# Side-chain swaps in a minibinder against YbeY

The target is YbeY, a bacterial endoribonuclease. Its site comprises a strand running from Asn to Pro, the loop before it, and nearby helices bearing aromatic and histidine side chains. The binder is an 82-residue miniprotein. All structures and changes in binding described here are computed, and none has been checked by experiment.

Target sequence: MSDNTFSLSSTIAHYPTFPYREMKDAILGKKYELSVAFVGTARAQKLNVAYRQKTYVPNVLSFPLDDAHGEIYLCPEIAYPEAKDFNLTKDGYIAFLFIHGLLHLKGHDHGATMEALEQRYMKRFNIA

Starting binder: MTEEERLAELILRALERLLEEEAERIEVEEITPDGITFRVRLRSEPAGYASLALRVEDGRVFRATLGPVEGRVARVYVELNR

Structure prediction before any mutation:
């Protein structure tokens, strides 16, 4: 019997293989209810317009719906070309963006502390 | 001035273009070696966080995250470390 504290869906054919549930559990705890979706550029833009009233295409969107429930949307199509600018593999950048989104849902603000946590989780999950 | 202050000016211009329809005013709030925080007065209250790669005029690319929002004021954090 599984709890339903983690769901992952995709409207695109392929996305990187990582232990997304383990990563979510490590950062947010097993009781946090997270929905993750991999989407294409058009859907990412529509979500940004619908929920944020903005038209640019984000590489990740994180919605803290309440203290124990959130959603993350990832767009590999927009993210993959950006990976080299940050010295990451294409798949590693997707995992980084996922960790980034998780830390925001946990309530971390930007800065040196969040950046240190990002690197620590990257190392913990052997992401390059 | 410092490299971070030079970057703040370039990034501010890029943010003003990106948020032309969404922001009434964008101001530098804090400059550190790790990143720059901008205070943005918005026309509406967006939900959640969005991340994107922001390209400035000289071709450099920075990761920018928009959020959190308190009323119509949001912060944009732009990471200077790559």
């Amino acid at each position: 019997m599984s709890d339903n504290t983690f769901s992952l869906s995709s409207t695109i054919a392929h996305y990187p293989t990582f232990p997304y549930r383990e990563m979510k559990d490590a950062i947010l705890g097993k009781k946090y209810e997270l929905s993750v979706a991999f989407v294409g550029t058009a859907r990412a833009q529509k979500l940004n317009v619908a929920y944020r009233q903005k038209t640019y295409v984000p590489n990740v969107l994180s919605f803290p719906l309440d203290d124990a429930h959130g959603e993350i949307y990832l767009c590999p199509e927009i993210a993959y070309p950006e990976a080299k600018d940050f010295n990451l593999t294409k798949d590693g950048y997707i995992a980084f963006l996922f960790i980034h989104g998780l830390l925001h849902l946990k309530g971390h603000d930007h800065g040196a502390t969040m950046e240190a946590l990002e690197q620590r989780y990257m190392k913990r999950f052997n992401i390059a | 001035m410092t490299e971070e202050e030079r970057l703040a000016e370039l990034i501010l211009r890029a943010l003003e273009r990106l948020l032309e329809e969404e922001a009434e005013r964008i101001e530098v709030e804090e400059i550190t070696p790790d990143g720059i925080t901008f205070r943005v007065r918005l026309r509406s209250e967006p939900a959640g966080y969005a991340s994107l790669a922001l390209r400035v005029e000289d071709g450099r690319v920075f990761r920018a995250t928009l959020g959190p929002v308190e009323g119509r004021v949001a912060r944009v954090y732009v990471e200077l470390n790559r």

In the starting model, the binder's third strand pairs with target residues 59 to 62, while its fourth strand lies against the helices. Each variant is compared with the working design, the best one so far. Swaps always refer to binder residues.

## Gly48 to Asp and Tyr77 to Ser

Swapping Gly48 to Asp and Tyr77 to Ser gives a variant that underperforms in silico and has no reliable placement. The backbone of loop residue Gly48 hydrogen-bonds to target Arg52, and Tyr77, on the fifth strand, rests on target His110 and Gly111. Lost loop flexibility or lost ring packing could be responsible.

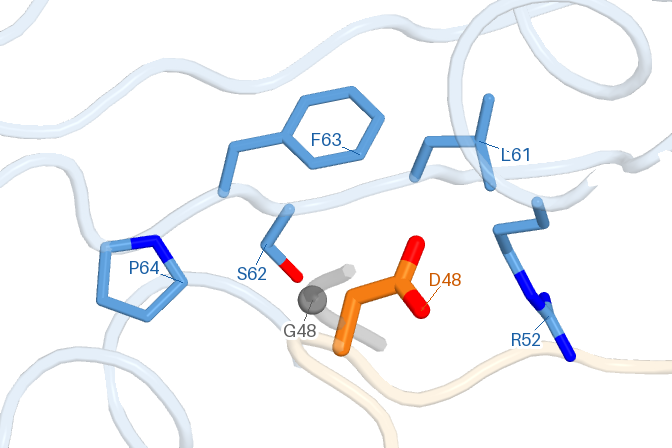
Gly48 to Asp near target Arg52 and Leu61 to Pro64, with the old residue gray, the new one orange and target residues blue. Each close-up shows one of several predicted models, with close polar atoms joined by dashes; the text counts only contacts that most of the models share.

## Glu22 to Phe and Arg55 to Met

With Glu22 changed to Phe and Arg55 to Met, the binder underperforms in silico. Glu22, on the first helix, lies against target Lys54, and Arg55, on the third strand, grazes target Asp85. Both swaps remove a charge near an opposite one, which may explain why no dependable pose emerges.

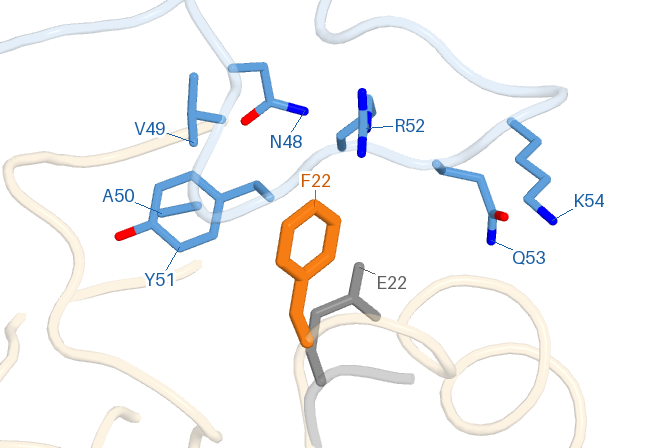
Glu22 to Phe beside target residues Asn48 to Lys54.

## Leu18 to Ala

The Leu18 to Ala variant underperforms in silico. Leucine reaches from the first helix to target Tyr56, whereas the variant cannot be placed with confidence. A methyl group is probably too short to cover that ring or to support the helix's own packing.

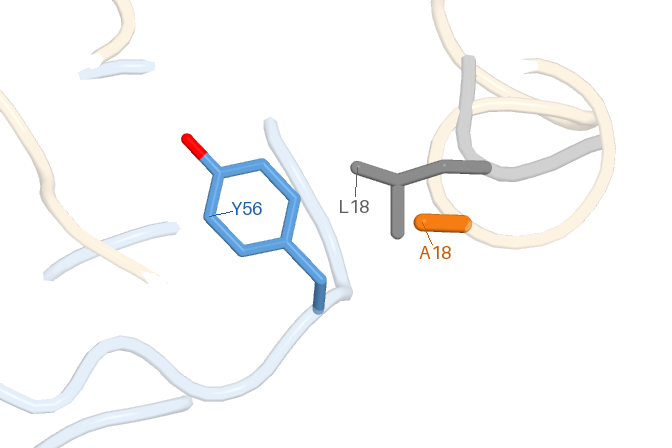
Leu18 to Ala beside target Tyr56.

## Tyr49 to Arg

Replacing Tyr49 with Arg underperforms in silico, leaving the pose uncertain. This third-strand tyrosine pairs its backbone with target Ser62 and leans on target His104. A flexible, charged chain is presumably a poor substitute for a flat ring there.

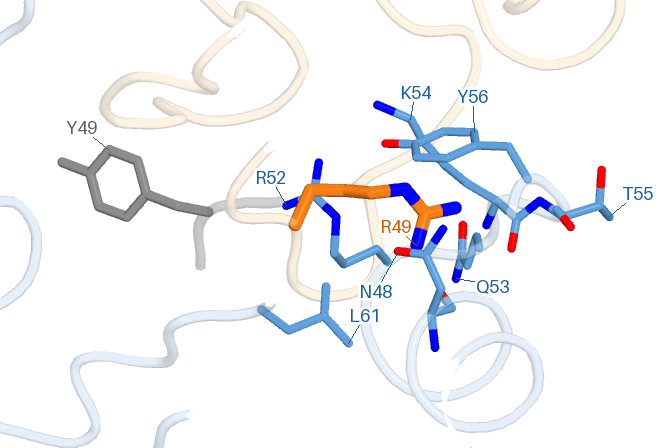
Tyr49 to Arg, laid onto the earlier design's pose, with target Asn48, Arg52 to Tyr56 and Leu61.

## Ala50 to Tyr and Leu52 to Trp

Together, Ala50 to Tyr and Leu52 to Trp outperform the working design in silico by a wide margin, and both are kept. Both lie on the third strand. Where alanine met only target Arg52, Tyr50 nestles among target Asn48, Val49, Pro58, Leu61 and Phe63. Trp52 contacts target Tyr56, as leucine did.

The surroundings shift too. Binder Glu22 moves from target Lys54 to Ala50, and binder Pro46 from target Arg52 to Val49. Binder Ala53 gains target Phe86, while binder Ala47 loses its backbone bond to target Tyr51. Filling a largely nonpolar pocket plausibly helps, though this variant cannot divide the credit between the swaps.

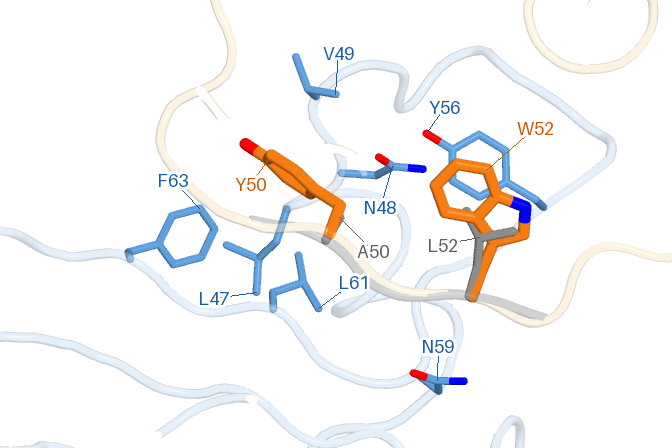
Ala50 to Tyr and Leu52 to Trp among target Leu47, Asn48, Val49, Tyr56, Asn59, Leu61 and Phe63.

## Tyr49 to Gln

Changing Tyr49 to Gln underperforms heavily in silico. The tyrosine lies against target Ser62 and His104; with glutamine, the model settles on no trustworthy arrangement. Since a neutral replacement fares poorly as well as arginine, loss of the ring seems a likelier cause than charge.

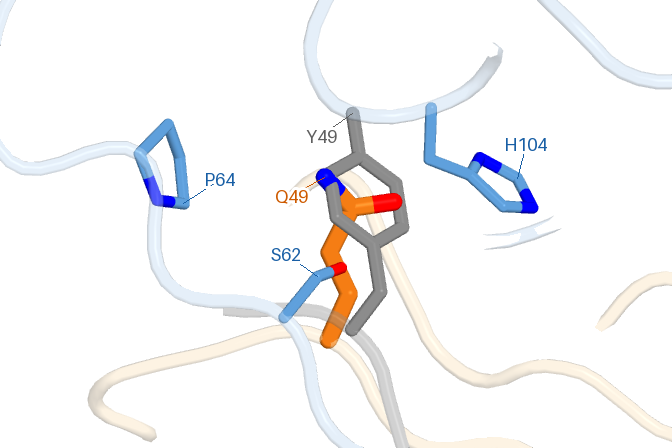
Tyr49 to Gln near target Ser62, Pro64 and His104.

## Val69 to Glu

The Val69 to Glu variant outperforms in silico and becomes the working design. Neither side chain at this fourth-strand position makes lasting contact with the target, so the contacts do not explain the gain.

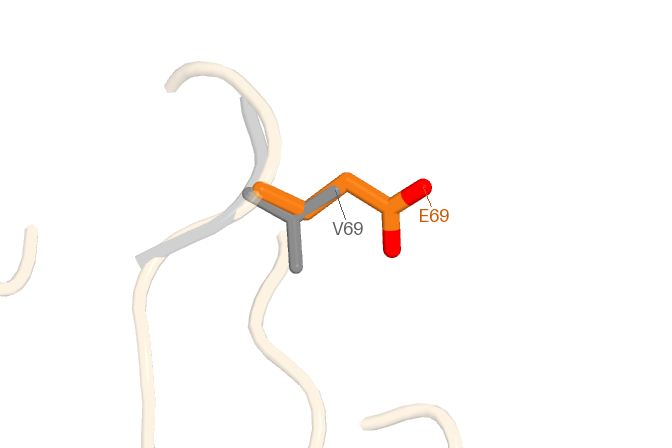
Val69 to Glu, with no target residue close enough to be drawn.

## Ser44 to Asp

Swapping Ser44 to Asp performs about the same in silico and is not kept. The loop serine only brushes target Val49 and Arg52, and aspartate finds no steady partner. Binder Tyr50 loses its contact with target Pro58, apparently at little cost.

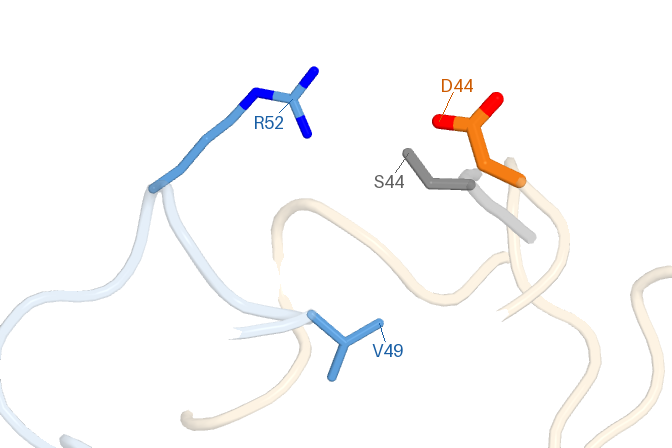
Ser44 to Asp near target Val49 and Arg52.

## Tyr50 to Ala

Returning Tyr50 to Ala underperforms sharply in silico. Alanine merely skims the pocket that tyrosine fills and no longer reaches target Phe63, although binder Glu22 picks up target Arg52. Because Trp52 is still present, this swap isolates Tyr50 as a major contributor, most likely through the surface its ring buries.

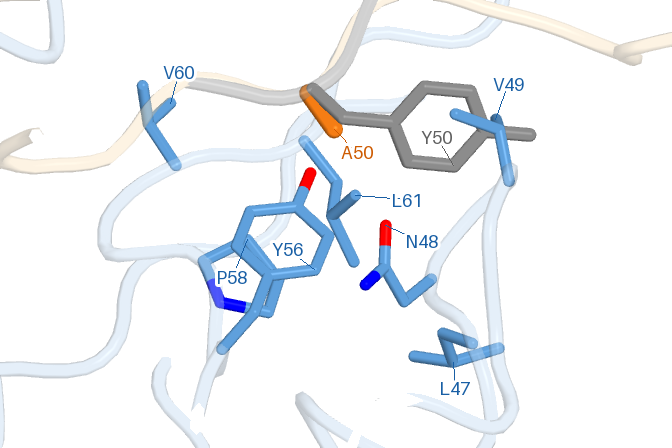
Tyr50 to Ala among target Leu47, Asn48, Val49, Tyr56, Pro58, Val60 and Leu61.

## Tyr49 to Asp and Tyr50 to Leu

A variant combining Tyr49 to Asp with Tyr50 to Leu greatly underperforms in silico, and its position on the target is unresolved. It gives up both the ring against target Ser62, Pro64 and His104 and the ring in the pocket. Either loss could suffice, so whether leucine alone would serve at position 50 remains open.

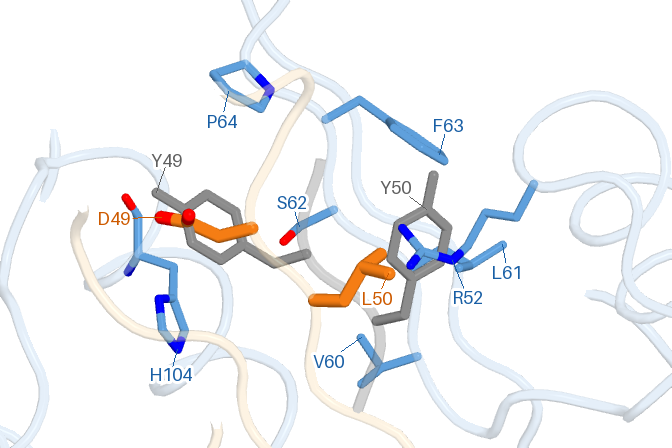
Tyr49 to Asp and Tyr50 to Leu near target Arg52, Val60 to Pro64 and His104.

## Ala47 to Gly and Arg55 to Gln

Pairing Ala47 to Gly with Arg55 to Gln underperforms by a large margin in silico. The alanine's packing on target Phe63 dwindles to a faint touch, and glutamine loses arginine's marginal contact with target Asp85. A looser loop or a missing charge attraction may add to these small losses, but the effects cannot be separated.

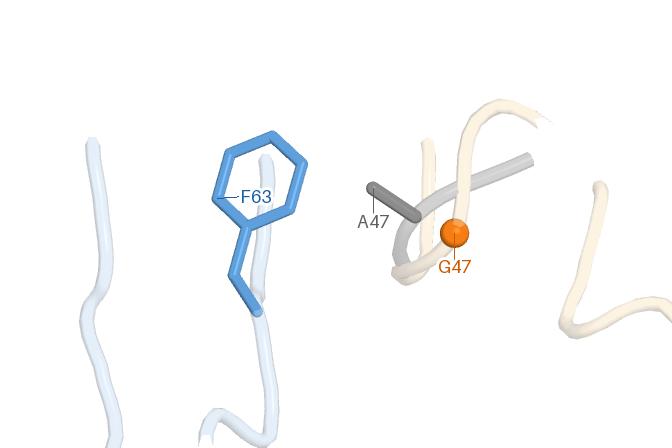
Ala47 to Gly beside target Phe63.

## Glu45 to Asp and Arg63 to Glu

With Glu45 swapped to Asp and Arg63 to Glu, the design underperforms severely in silico and yields no convincing complex. Glu45, in the loop, hardly reaches target Val49, whereas Arg63 extends from the fourth strand over target Phe86 and Phe96. Arginine's long, cationic side chain suits aromatic faces, making its replacement the likelier, though unproven, cause.

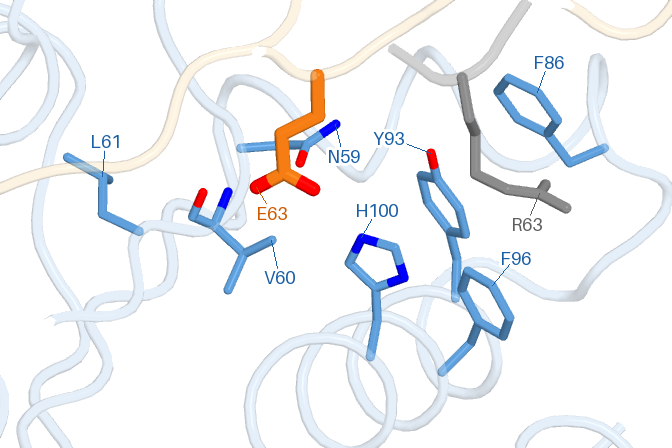
Arg63 to Glu, laid onto the earlier design's pose, with target Asn59 to Leu61, Phe86, Tyr93, Phe96 and His100.

## Ser51 to Arg and Phe62 to Tyr

The variant carrying Ser51 to Arg and Phe62 to Tyr strongly underperforms in silico, with no well-defined pose. Ser51 pairs its backbone with target Asn59 and Val60 and hydrogen-bonds to target His100; Phe62, on the fourth strand, scarcely meets target Phe86. Arginine may be too bulky for the serine's place, although the added hydroxyl at position 62 could also matter.

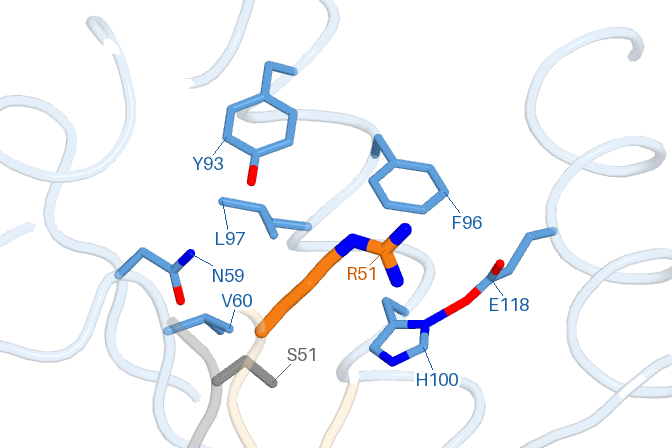
Ser51 to Arg among target Asn59, Val60, Tyr93, Phe96, Leu97, His100 and Glu118.

## Tyr49 to Ser and Trp52 to Leu

Swapping Tyr49 to Ser and Trp52 to Leu markedly underperforms in silico. Serine keeps the backbone bond to target Ser62 and the contact with His104, but no longer packs against Ser62 or Pro64. Leucine still meets target Tyr56. Binder Tyr50 also turns to Tyr56, giving up target Asn48, Val49 and Phe63. Strand pairing thus seems insufficient without the surrounding packing, though neither swap can be singled out.

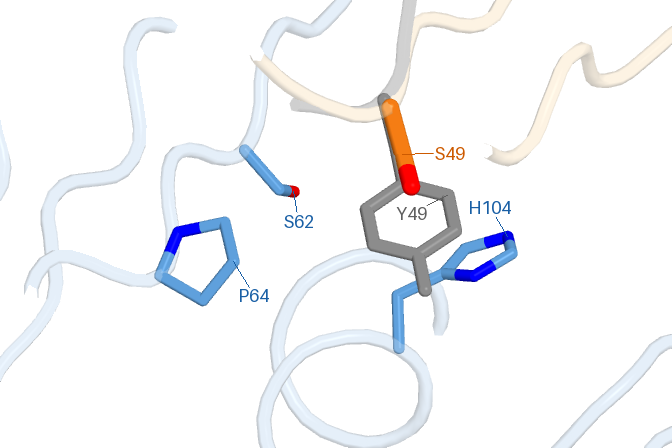
Tyr49 to Ser near target Ser62, Pro64 and His104.

## Pro46 to Thr and Gly48 to Pro

Changing Pro46 to Thr and Gly48 to Pro underperforms substantially in silico. Pro46 rests on target Val49, and Gly48 passes lightly over target Ser62, Phe63 and Pro64. The variant cannot be reliably positioned, perhaps because relocating the rigid proline distorts the loop leading into the paired strand.

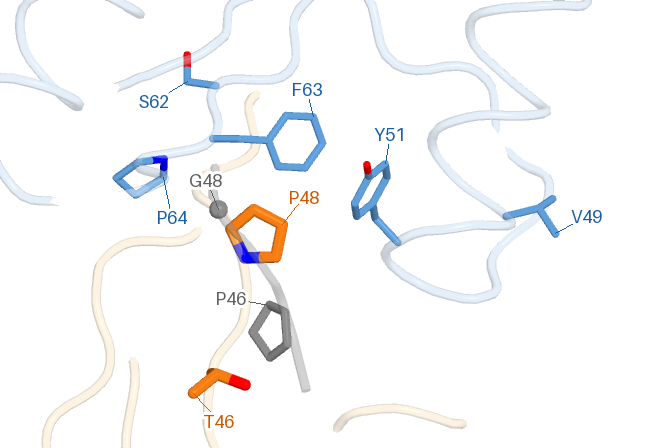
Pro46 to Thr and Gly48 to Pro near target Val49, Tyr51 and Ser62 to Pro64.

## Arg43 to Glu

The Arg43 to Glu variant roughly matches the working design in silico and is not adopted. Neither residue holds a steady target contact from this loop position, consistent with a tolerated charge reversal.

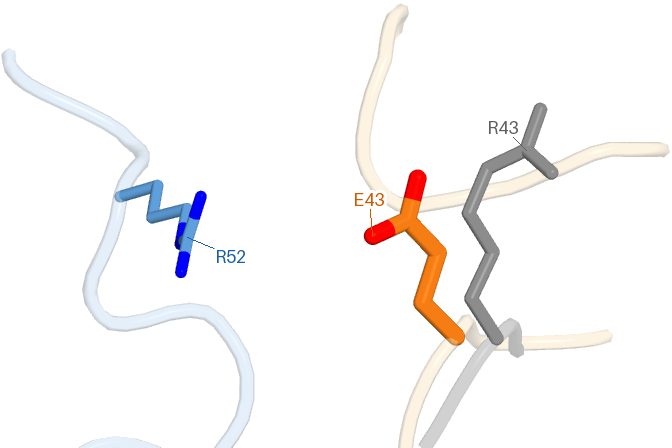
Arg43 to Glu with target Arg52.

## The final design

The best design carries Ala50 to Tyr, Leu52 to Trp and Val69 to Glu. It far outperforms the start in silico, and its interface is predicted with confidence.

Final binder: MTEEERLAELILRALERLLEEEAERIEVEEITPDGITFRVRLRSEPAGYYSWALRVEDGRVFRATLGPEEGRVARVYVELNR

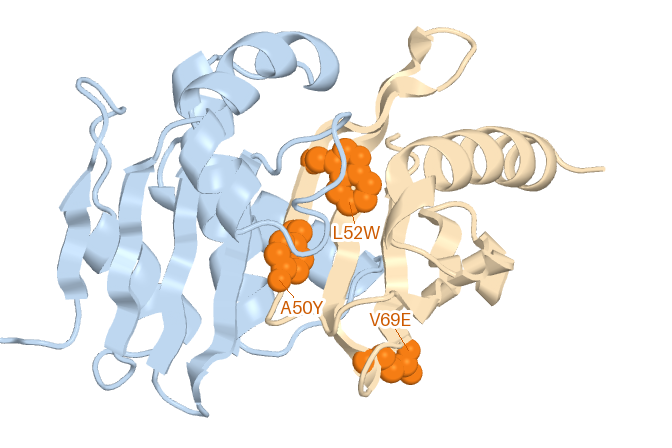
The final complex, with the target pale blue, the binder pale orange and side chains that differ from the start as orange spheres.

## What the target asks of a binder

The predictions favor a strand paired with target Asn59, Val60 and Ser62 and carrying adjacent aromatic rings. The evidence is firmest for binder Tyr49, against target Pro64 and His104, and binder Tyr50, in the pocket lined by target Val49, Leu61 and Phe63. Binder Leu18 is also preferred over alanine, and Glu69 over valine for reasons the contacts leave unclear.

Paired swaps give more tentative support to a small hydrogen-bonding residue at binder position 51 facing target His100, arginine at 63 over target Phe86 and Phe96, and tryptophan at 52 against target Tyr56. Binder positions 43 and 44 tolerate acidic residues. The predictions argue against trading Tyr49 for a nonaromatic polar residue or shrinking Tyr50 and, less certainly, against reshaping the binder loop from Pro46 to Gly48.